# Tuning a nanobody against a YdhG-like protein

The surface covered by this nanobody took in part of a helix, several strands and the loops around them. It offered a mix of chemistries: a tryptophan and a proline to pack against, an acidic aspartate and a pair of arginines. It belonged to a YdhG-like domain-containing protein from Alphaproteobacteria.

Target sequence: MPAAFKDAAVQAVFDQYEADVRDKLLSLRDLIFDQAALIPSVGPLSESLKWGQPAYHPVANRIGTTVRLDAIPGSGGAVALYVPCSTTLISDILTRYPDVFDSQGKRALVFAPDTPIPESELRHGIAMALTYHRRNVL

Starting nanobody: EVQLVESGGGLVQTGDSLRLSCAASGSISGLSIMAWFRQAPGKQRELVARVMGETNTIYADFAKVRFTISRDTAKQTVYLQMSSLRPEDTAVYYCAVKDFDVAYWGQGTQVTVSS

Modelled complex:
């Protein structure tokens, strides 16, 4: 079961995706909340919409960066996990896990519609995003 | 720099339709998000609808039935077809573009729906 929605507007956005895309995006959402719960310094997550995209970041400042989820237009059902393109996150994740992820430039990890999500590796990538501003300090 | 030129606002009566248009000057990617937001007096700015590429559309609940967003990527233009307008739709409507990490906003166009 996906984690409960506290914001009806976010739930309404998920409801607008086609079922297979929605299921995959909900799986990514579950991983984001799971990783936040495992990392005490992350604390509570904010779930909101940014430009109609479900968006997630620690409520506390200067801990992590914003992760966004969306479908990829014209892809036959692919989805993306976006990070700010000003970060090194995509490069860092691809360096740690060569040959595991597809990416779009410096901004996204891409998940094809007929390929399982590599959950173990992705959990670590999400942890890196949620702690991004703490990556070089204790 | 990207600039947004909005048109199509005005004063209409309840039940009327309007079509808003917004053209972007300068270069934006085909996978940018083009969007319409609105702000009624005393309220926060809220998303009406957005499109990524030409086909990935998302609507606010109030807009799902009565409004249609569309985009012509070749013309870098986004449209909002508004039908069955109500006084509650009275607001300044803003065109906006998110390209990578950068957001651009139009000046806004007033839509006023009289009862």
């Amino acid at each position: 079961m996906p984690a409960a929605f506290k914001d009806a507007a976010v739930q309404a956005v998920f409801d607008q995706y086609e079922a297979d895309v929605r299921d995959k995006l909900l799986s990514l959402r579950d991983l984001i909340f799971d990783q936040a719960a495992l990392i005490p310094s992350v604390g509570p997550l904010s779930e909101s919409l940014k430009w109609g995209q479900p968006a997630y970041h620690p409520v506390a400042n200067r801990i992590g960066t914003t992760v966004r989820l969306d479908a990829i237009p014209g892809s036959g059902g692919a989805v993306a996990l976006y990070v700010p393109c000003s970060t090194t996150l995509i490069s860092d994740i691809l360096t740690r896990y060569p040959d595991v992820f597809d990416s779009q430039g410096k901004r996204a990890l891409v998940f094809a519609p007929d390929t399982p999500i590599p959950e173990s590796e992705l959990r670590h990538g999400i942890a890196m995003a949620l702690t991004y501003h703490r990556r070089n300090v204790l | 720099e990207v600039q947004l030129v909005e048109s199509g606002g005005g004063l209409v009566q309840t039940g009327d339709s309007l079509r808003l248009s917004c053209a972007a000057s300068g270069s934006i990617s085909g996978l940018s998000i083009m969007a319409w937001f609105r702000q009624a007096p005393g309220k926060q700015r809220e998303l009406v609808a957005r499109v990524m590429g030409e086909t990935n559309t998302i609507y606010a609940d109030f807009a799902k039935v009565r409004f249609t967003i569309s985009r012509d990527t070749a013309k870098q233009t986004v449209y909002l077809q508004m039908s069955s307008l109500r006084p509650e739709d009275t607001a300044v409507y803003y065109c906006a573009v998110k390209d990578f990490d950068v957001a651009y906003w139009g000046q806004g166009t007033q839509v006023t729906v009289s009862s």

All structures and binding changes here came from computation, with nothing measured in the lab. Residues are numbered sequentially along each chain, without an antibody numbering scheme.

In the starting model, the binder's Ile33, Ala35, Phe37, Ala96, Lys98, Ala103 and Trp105 gathered around target Trp51. Its CDR2 loop reached the helix and Asp70, while CDR3 extended toward Cys85 and Arg107. In each round, a script mutated the best design so far, called the parent sequence, and the variant was compared with it.

## Round 1: Tyr104 to Arg

With Tyr104 in the binder's CDR3 changed to Arg, predicted binding stayed about the same. Neither side chain kept a steady contact with the target, which probably explains why trading an aromatic ring for a positive charge mattered so little. The parent sequence was retained.

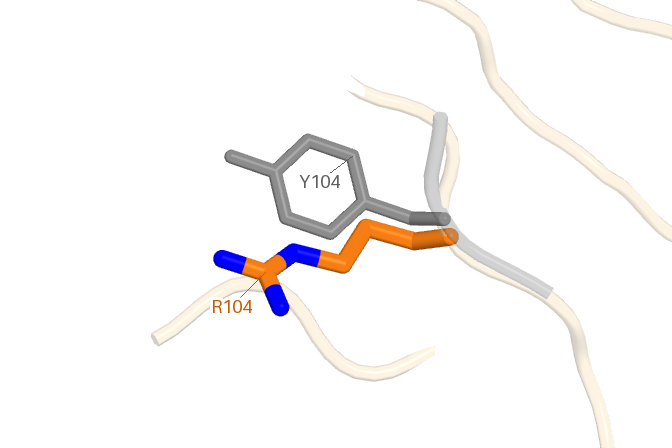
Tyr104 to Arg, with the old side chain gray and the new one orange; target residues are blue in these close-ups, but none is near enough to appear here. Only one of the repeated predictions is pictured each time, with dashes for its possible hydrogen bonds; the text goes by what most predictions agree on, which may be fewer bonds.

## Round 2: Phe100 to Leu

Mutating Phe100 to Leu, also in CDR3, gave a design predicted to bind better. The ring had rested against target Cys85 and Arg107, whereas the smaller leucine only grazed Arg107. Next door, binder Asp101 lost a hydrogen bond to the backbone of target Ser86 but gained a salt bridge with Arg68. Less bulk may have let the loop settle into that charge pairing. Leu100 was carried forward.

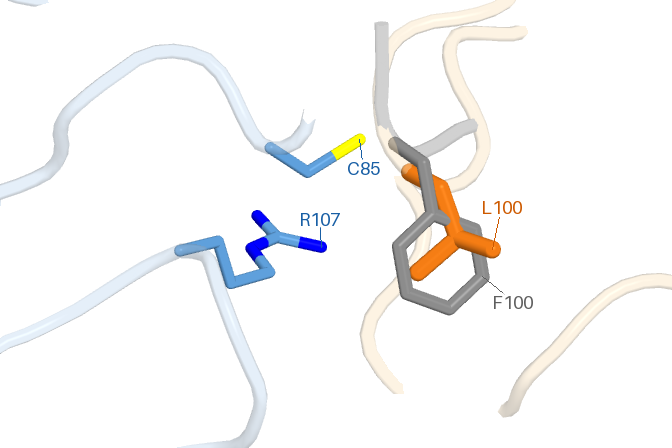
Phe100 to Leu beside target Cys85 and Arg107.

## Round 3: Arg50 to Tyr

Arg50 in CDR2 became Tyr, and the variant was predicted to bind far worse. The arginine had formed a salt bridge with target Asp70 and a hydrogen bond to the backbone of Trp51. With tyrosine, the model could not place the nanobody reliably. A neutral ring cannot replace that charge pair, a likely reason for the loss.

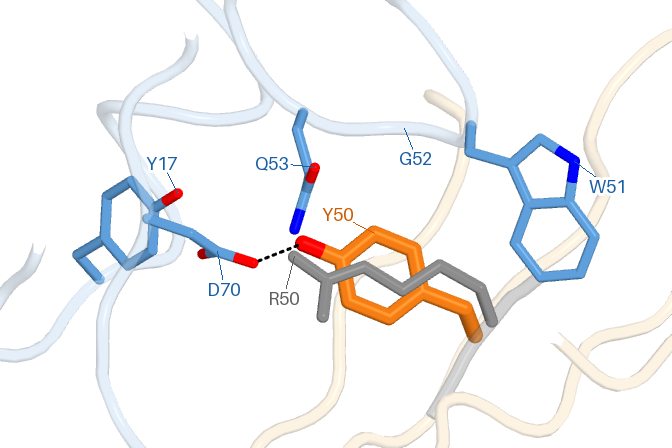
Arg50 to Tyr near target Trp51, Gly52 and Asp70.

## Round 4: Ile58 to Trp

Putting Trp in place of Ile58 in CDR2 made predicted binding much worse. Isoleucine had nestled against target Val13, Gln16 and Tyr17, at the helix and the loop just after it. The variant had no dependable binding arrangement, suggesting that the large, rigid indole did not fit this patch.

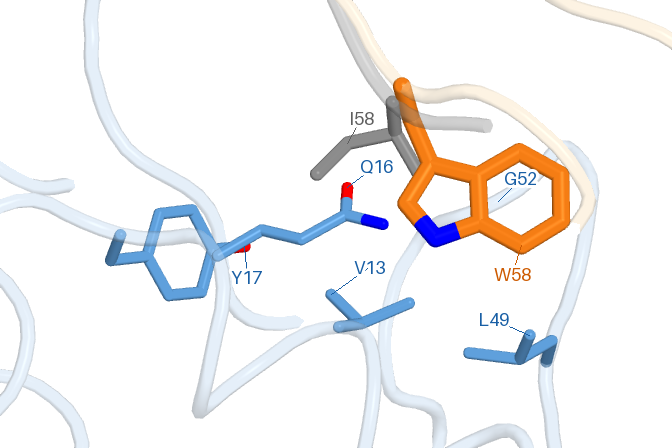
Ile58 to Trp near target Val13, Gln16 and Tyr17.

## Round 5: Ile58 to Arg

When Ile58 was changed to Arg, the nanobody was again predicted to bind far worse. Its position on the target became uncertain, leaving no new contacts to interpret. Arginine is long and charged and tryptophan is bulky, so both results fit a patch that prefers a compact hydrophobic side chain. Ile58 stayed.

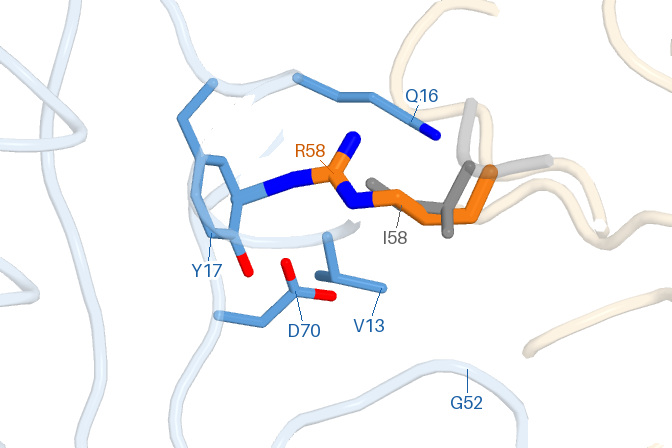
Ile58 to Arg near target Val13, Gln16, Tyr17 and Asp70.

## Round 6: Ile33 to Leu and Arg50 to Lys

Ile33 to Leu in CDR1, combined with Arg50 to Lys, was predicted to bind much worse. Ile33 had lain against target Trp51 and Gln53, close to where Arg50 engaged Asp70, and no convincing complex emerged after the swaps. Both look conservative, but leucine branches differently, and lysine lacks arginine's broad hydrogen-bonding head. Either could have been responsible.

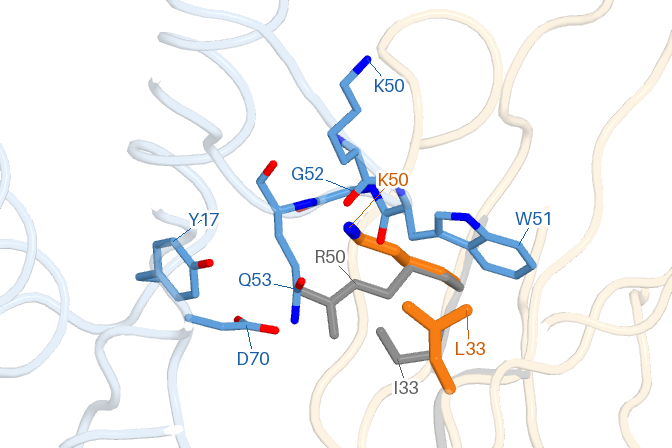
Ile33 to Leu and Arg50 to Lys, overlaid on the earlier design's pose, near target Trp51, Gln53 and Asp70.

## Round 7: Thr55 to Leu

Changing Thr55 in CDR2 to Leu produced a variant predicted to bind worse. Threonine had brushed target Pro73 and Gly74, while leucine found no lasting contact. Binder Leu100 did settle against Arg107 elsewhere. The extra hydrophobic surface at 55 apparently had no partner, though such small contact changes do not fully explain the decline.

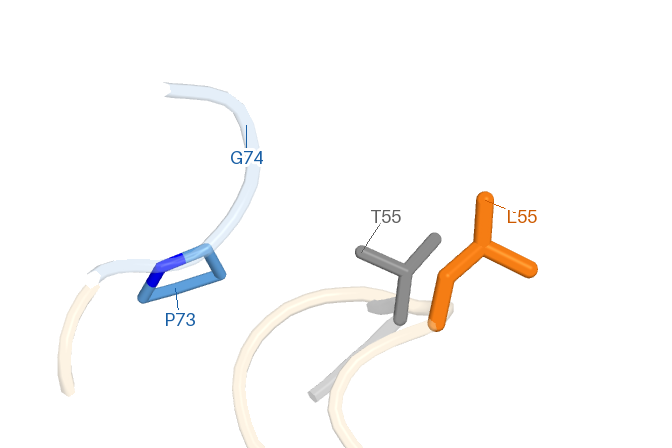
Thr55 to Leu beside target Pro73 and Gly74.

## Round 8: Gly30 to Ser

Gly30 to Ser, in CDR1, was predicted to bind better. Neither residue touched the target consistently, so the contacts offer no explanation. Serine allows fewer backbone conformations than glycine and might have steadied the loop, whose Leu31 lay on target Pro73. Ser30 joined Leu100 in the parent sequence.

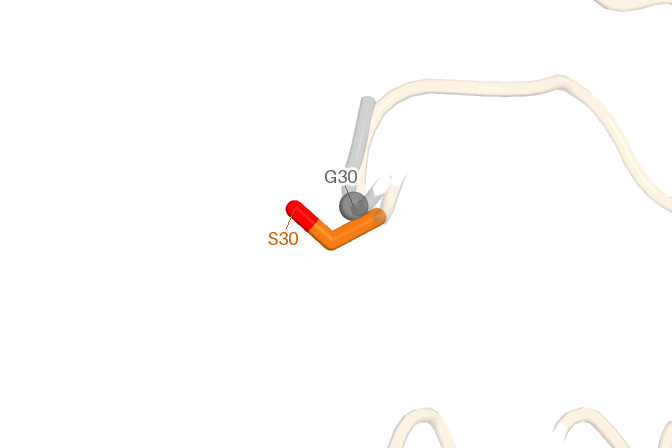
Gly30 to Ser, with no target residue close enough to be drawn.

## Round 9: Met52 to Ile

Replacing Met52 in CDR2 with Ile led to far worse predicted binding. Both side chains leaned on target Pro73, but two other interactions vanished: binder Leu31 left Pro73, and binder Asn56 lost a hydrogen bond it had been making to Asp70. Isoleucine branches near the backbone and may have displaced neighbors that the flexible methionine accommodated.

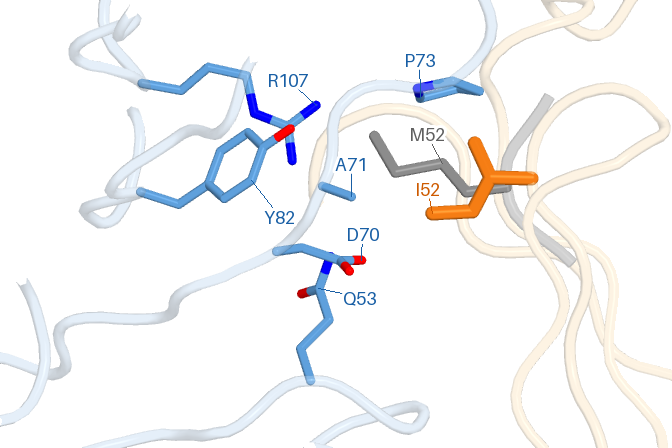
Met52 to Ile near target Asp70, Ala71 and Pro73.

## Round 10: Asn56 to Tyr and Leu100 to Ile

A variant pairing Asn56 to Tyr in CDR2 with Leu100 to Ile was predicted to bind far worse. Asparagine had touched target Pro73 and hydrogen-bonded to Asp70 and the Ala71 backbone. Tyrosine gave up those bonds and packed against Ala71 and Pro73, while binder Leu31 lost Pro73.

In CDR3, Ile100 pressed on target Cys85, where leucine had only skimmed Cys85 and Arg107. The ring may have crowded the Pro73 region, but the two mutations could not be judged separately.

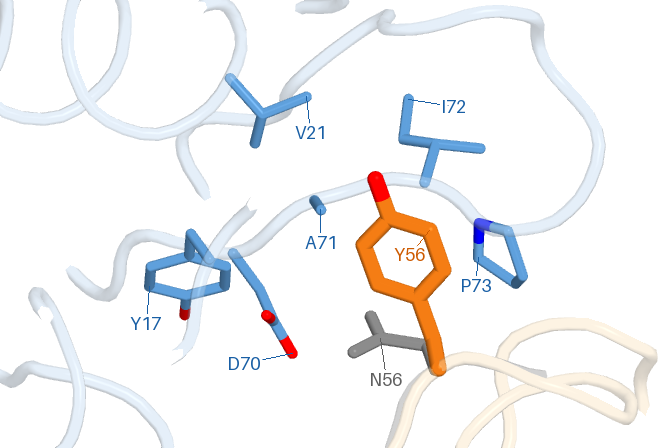
Asn56 to Tyr near target Asp70, Ala71 and Pro73.

## Round 11: Arg50 to Gly and Leu100 to Phe

Arg50 to Gly came together with Leu100 back to Phe, and predicted binding was much worse. No trustworthy placement was found. Glycine removed the salt bridge to target Asp70, and phenylalanine restored bulk near Cys85 and Arg107. Since the starting design had docked with Phe100, the missing arginine was the likelier cause, although this pair did not isolate it.

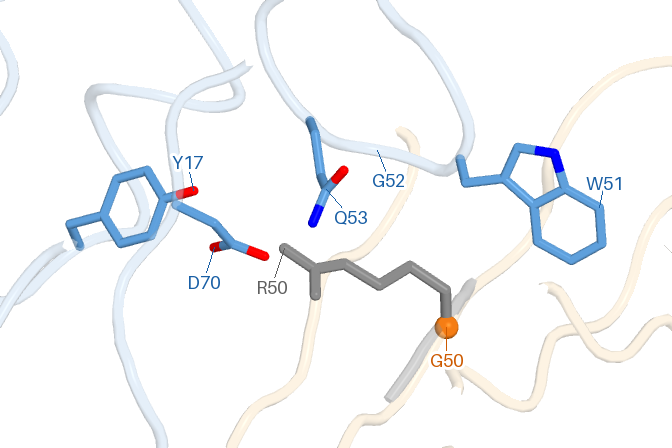
Arg50 to Gly, overlaid on the earlier design's pose, near target Trp51, Gln53 and Asp70.

## Round 12: Lys98 to Gly

With Lys98 in CDR3 cut back to Gly, the design was predicted to bind far worse. Lysine had packed against target Trp51 while holding its positive charge near that of Arg68. Glycine removed the possible repulsion but hardly reached Trp51.

Binder Asp99 gained a salt bridge with Arg107, and Leu100 packed against Tyr82 and Arg107, yet these did not compensate. Losing cover over the tryptophan, or loosening the loop, plausibly cost more.

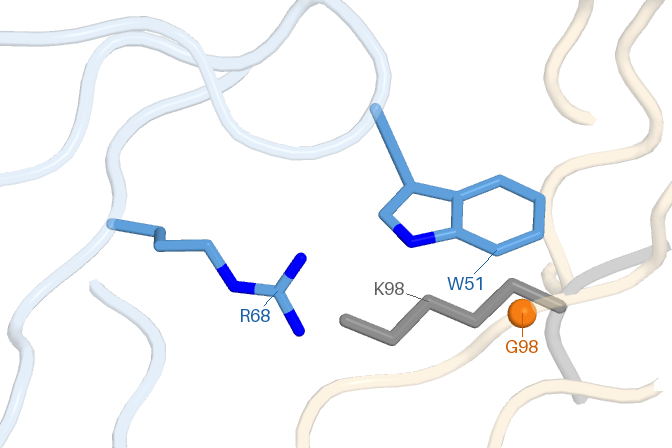
Lys98 to Gly beside target Trp51 and Arg68.

## Round 13: Arg50 to Phe

Arg50 to Phe was predicted to bind much worse. Like tyrosine, phenylalanine offered no charge to pair with target Asp70, and the model again failed to settle on a complex. Every variant lacking Arg50 had now behaved this way, which pointed to the arginine as an anchor.

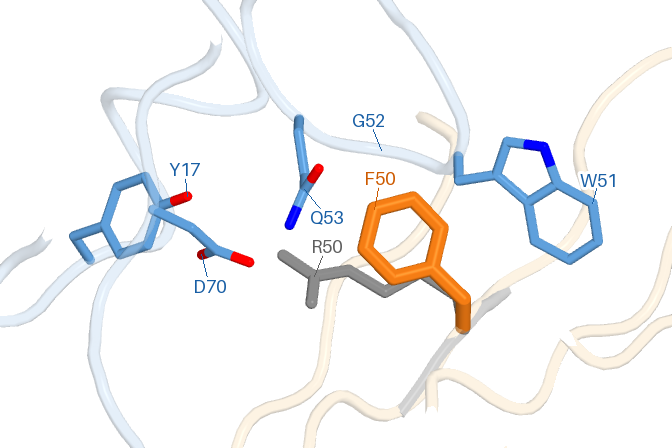
Arg50 to Phe near target Trp51, Gln53 and Asp70.

## Round 14: Ala96 to Val

Enlarging Ala96 to Val at the base of CDR3 gave far worse predicted binding. Alanine's methyl group had sat against target Trp51, and with valine the docking was no longer credible. The pocket around the tryptophan probably had no room for even this modest addition.

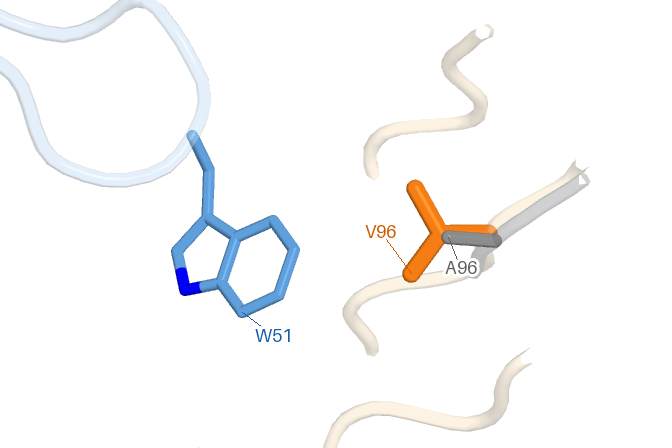
Ala96 to Val beside target Trp51.

## Round 15: Asn56 to Leu and Lys98 to Asn

Asn56 to Leu and Lys98 to Asn, made together, were predicted to bind better. Leu56 traded the hydrogen bonds to target Asp70 and Ala71 for packing against Ala71 and Pro73, a nonpolar spot that may suit leucine better than a larger tyrosine. Asn98 kept the Trp51 contact that glycine had mostly lost, without putting a positive charge near Arg68.

Binder Asp101 also lost its hydrogen bond to the Cys85 backbone. Neither mutation was tested alone, so the gain belonged to the pair, and both entered the parent sequence.

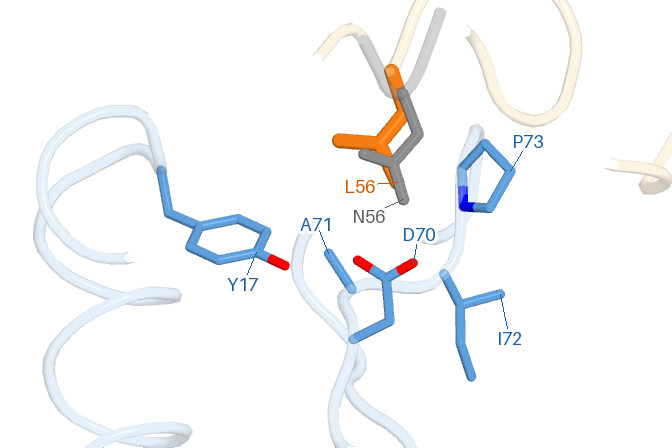
Asn56 to Leu near target Asp70, Ala71 and Pro73.

## Round 16: Thr57 to Ser

Swapping Thr57 in CDR2 for Ser left predicted binding essentially unchanged. Both residues made only glancing contact with target Gln16, so the methyl group seemed dispensable. Hydrogen bonds appeared from binder Arg50 to the Trp51 and Gly52 backbone, and from Asp101 to the Cys85 backbone, but brought no clear benefit. Thr57 was kept.

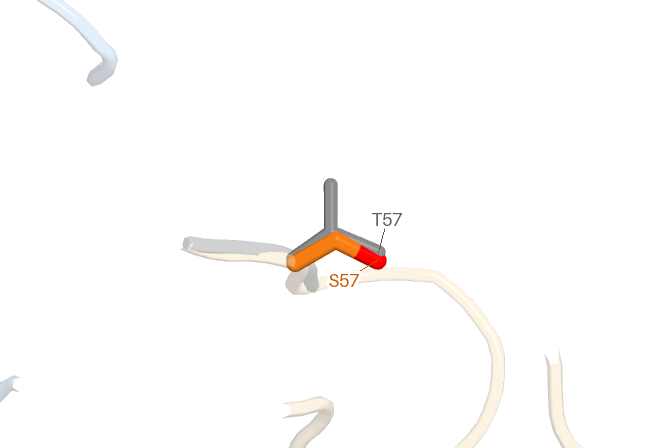
Thr57 to Ser, with no target residue near enough to show.

## Round 17: Thr57 to Ser and Ala96 to Met

Combining Thr57 to Ser with Ala96 to Met gave a variant predicted to bind far worse. Serine alone had been neutral, which implicated the methionine. Met96 still touched target Trp51, but binder Ile33, Ala35 and Phe37 all lost it, and the returning hydrogen bonds to Gly52 and Cys85 did not offset this. As with valine, added bulk seemed to spoil the tryptophan's fit.

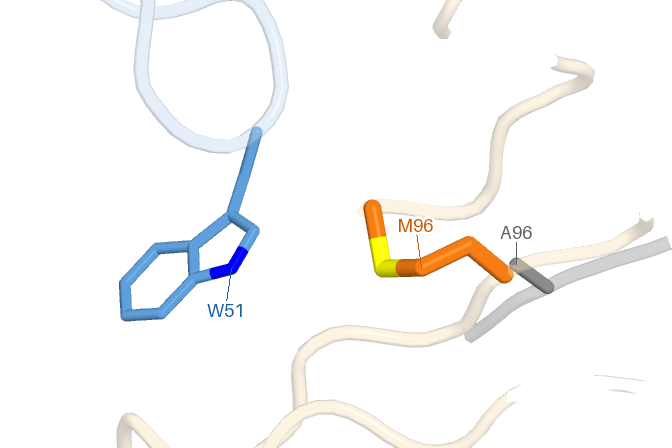
Ala96 to Met beside target Trp51.

## Round 18: Asp101 to Trp

After Asp101 in CDR3 was mutated to Trp, the nanobody was predicted to bind worse. Aspartate had formed salt bridges with target Arg68 and Arg107. Tryptophan spread across Arg68, Tyr82, Val83 and Pro84 and hydrogen-bonded to the Val83 backbone. On this positive patch, broader contact was apparently worth less than a matching charge, and Asp101 stayed.

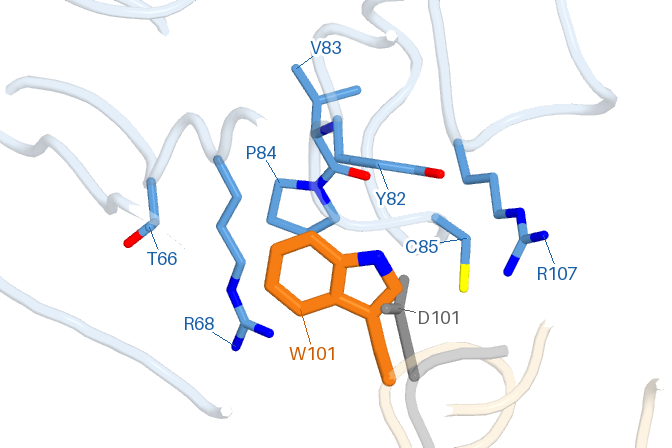
Asp101 to Trp near target Arg68, Tyr82, Val83, Pro84 and Arg107.

## The resulting nanobody

The best design overall came from round 15 and carried Gly30 to Ser, Asn56 to Leu, Lys98 to Asn and Phe100 to Leu. It was predicted to bind far better than the starting nanobody, with a confidently modelled interface.

Final sequence: EVQLVESGGGLVQTGDSLRLSCAASGSISSLSIMAWFRQAPGKQRELVARVMGETLTIYADFAKVRFTISRDTAKQTVYLQMSSLRPEDTAVYYCAVNDLDVAYWGQGTQVTVSS

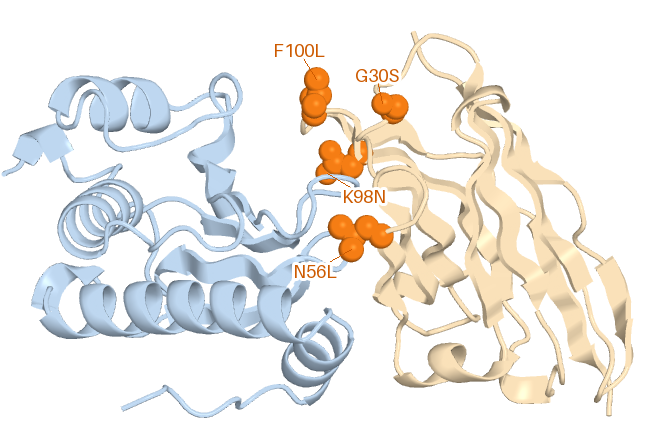
The whole final complex, with the target pale blue, the binder pale orange and the side chains that differ from the start as orange spheres.

## What this target wants from a binder

The predictions favored a snug pocket for target Trp51, lined by binder Ile33, Ala35, Phe37, Ala96, Asn98, Ala103 and Trp105. Position 96 did best as a small alanine. Position 98 seemed to need a side chain that reached the tryptophan, perhaps ideally an uncharged one.

They also favored matching charges, with binder Arg50 against target Asp70 and binder Asp101 against Arg68 and Arg107. The nonpolar patches suited moderately sized side chains: Ile58 on Val13, Gln16 and Tyr17, and Leu31, Met52 and Leu56 around Pro73, though Leu56 was supported only alongside Asn98. Leucine was preferred to phenylalanine at 100, and serine to glycine at 30, away from the contacts.

The changes to avoid, by these predictions, were replacing Arg50, enlarging Ala96, stripping position 98 to glycine, putting a bulky or charged residue at 58, using isoleucine at 52 or leucine at 55, and trading Asp101's charge for a large ring.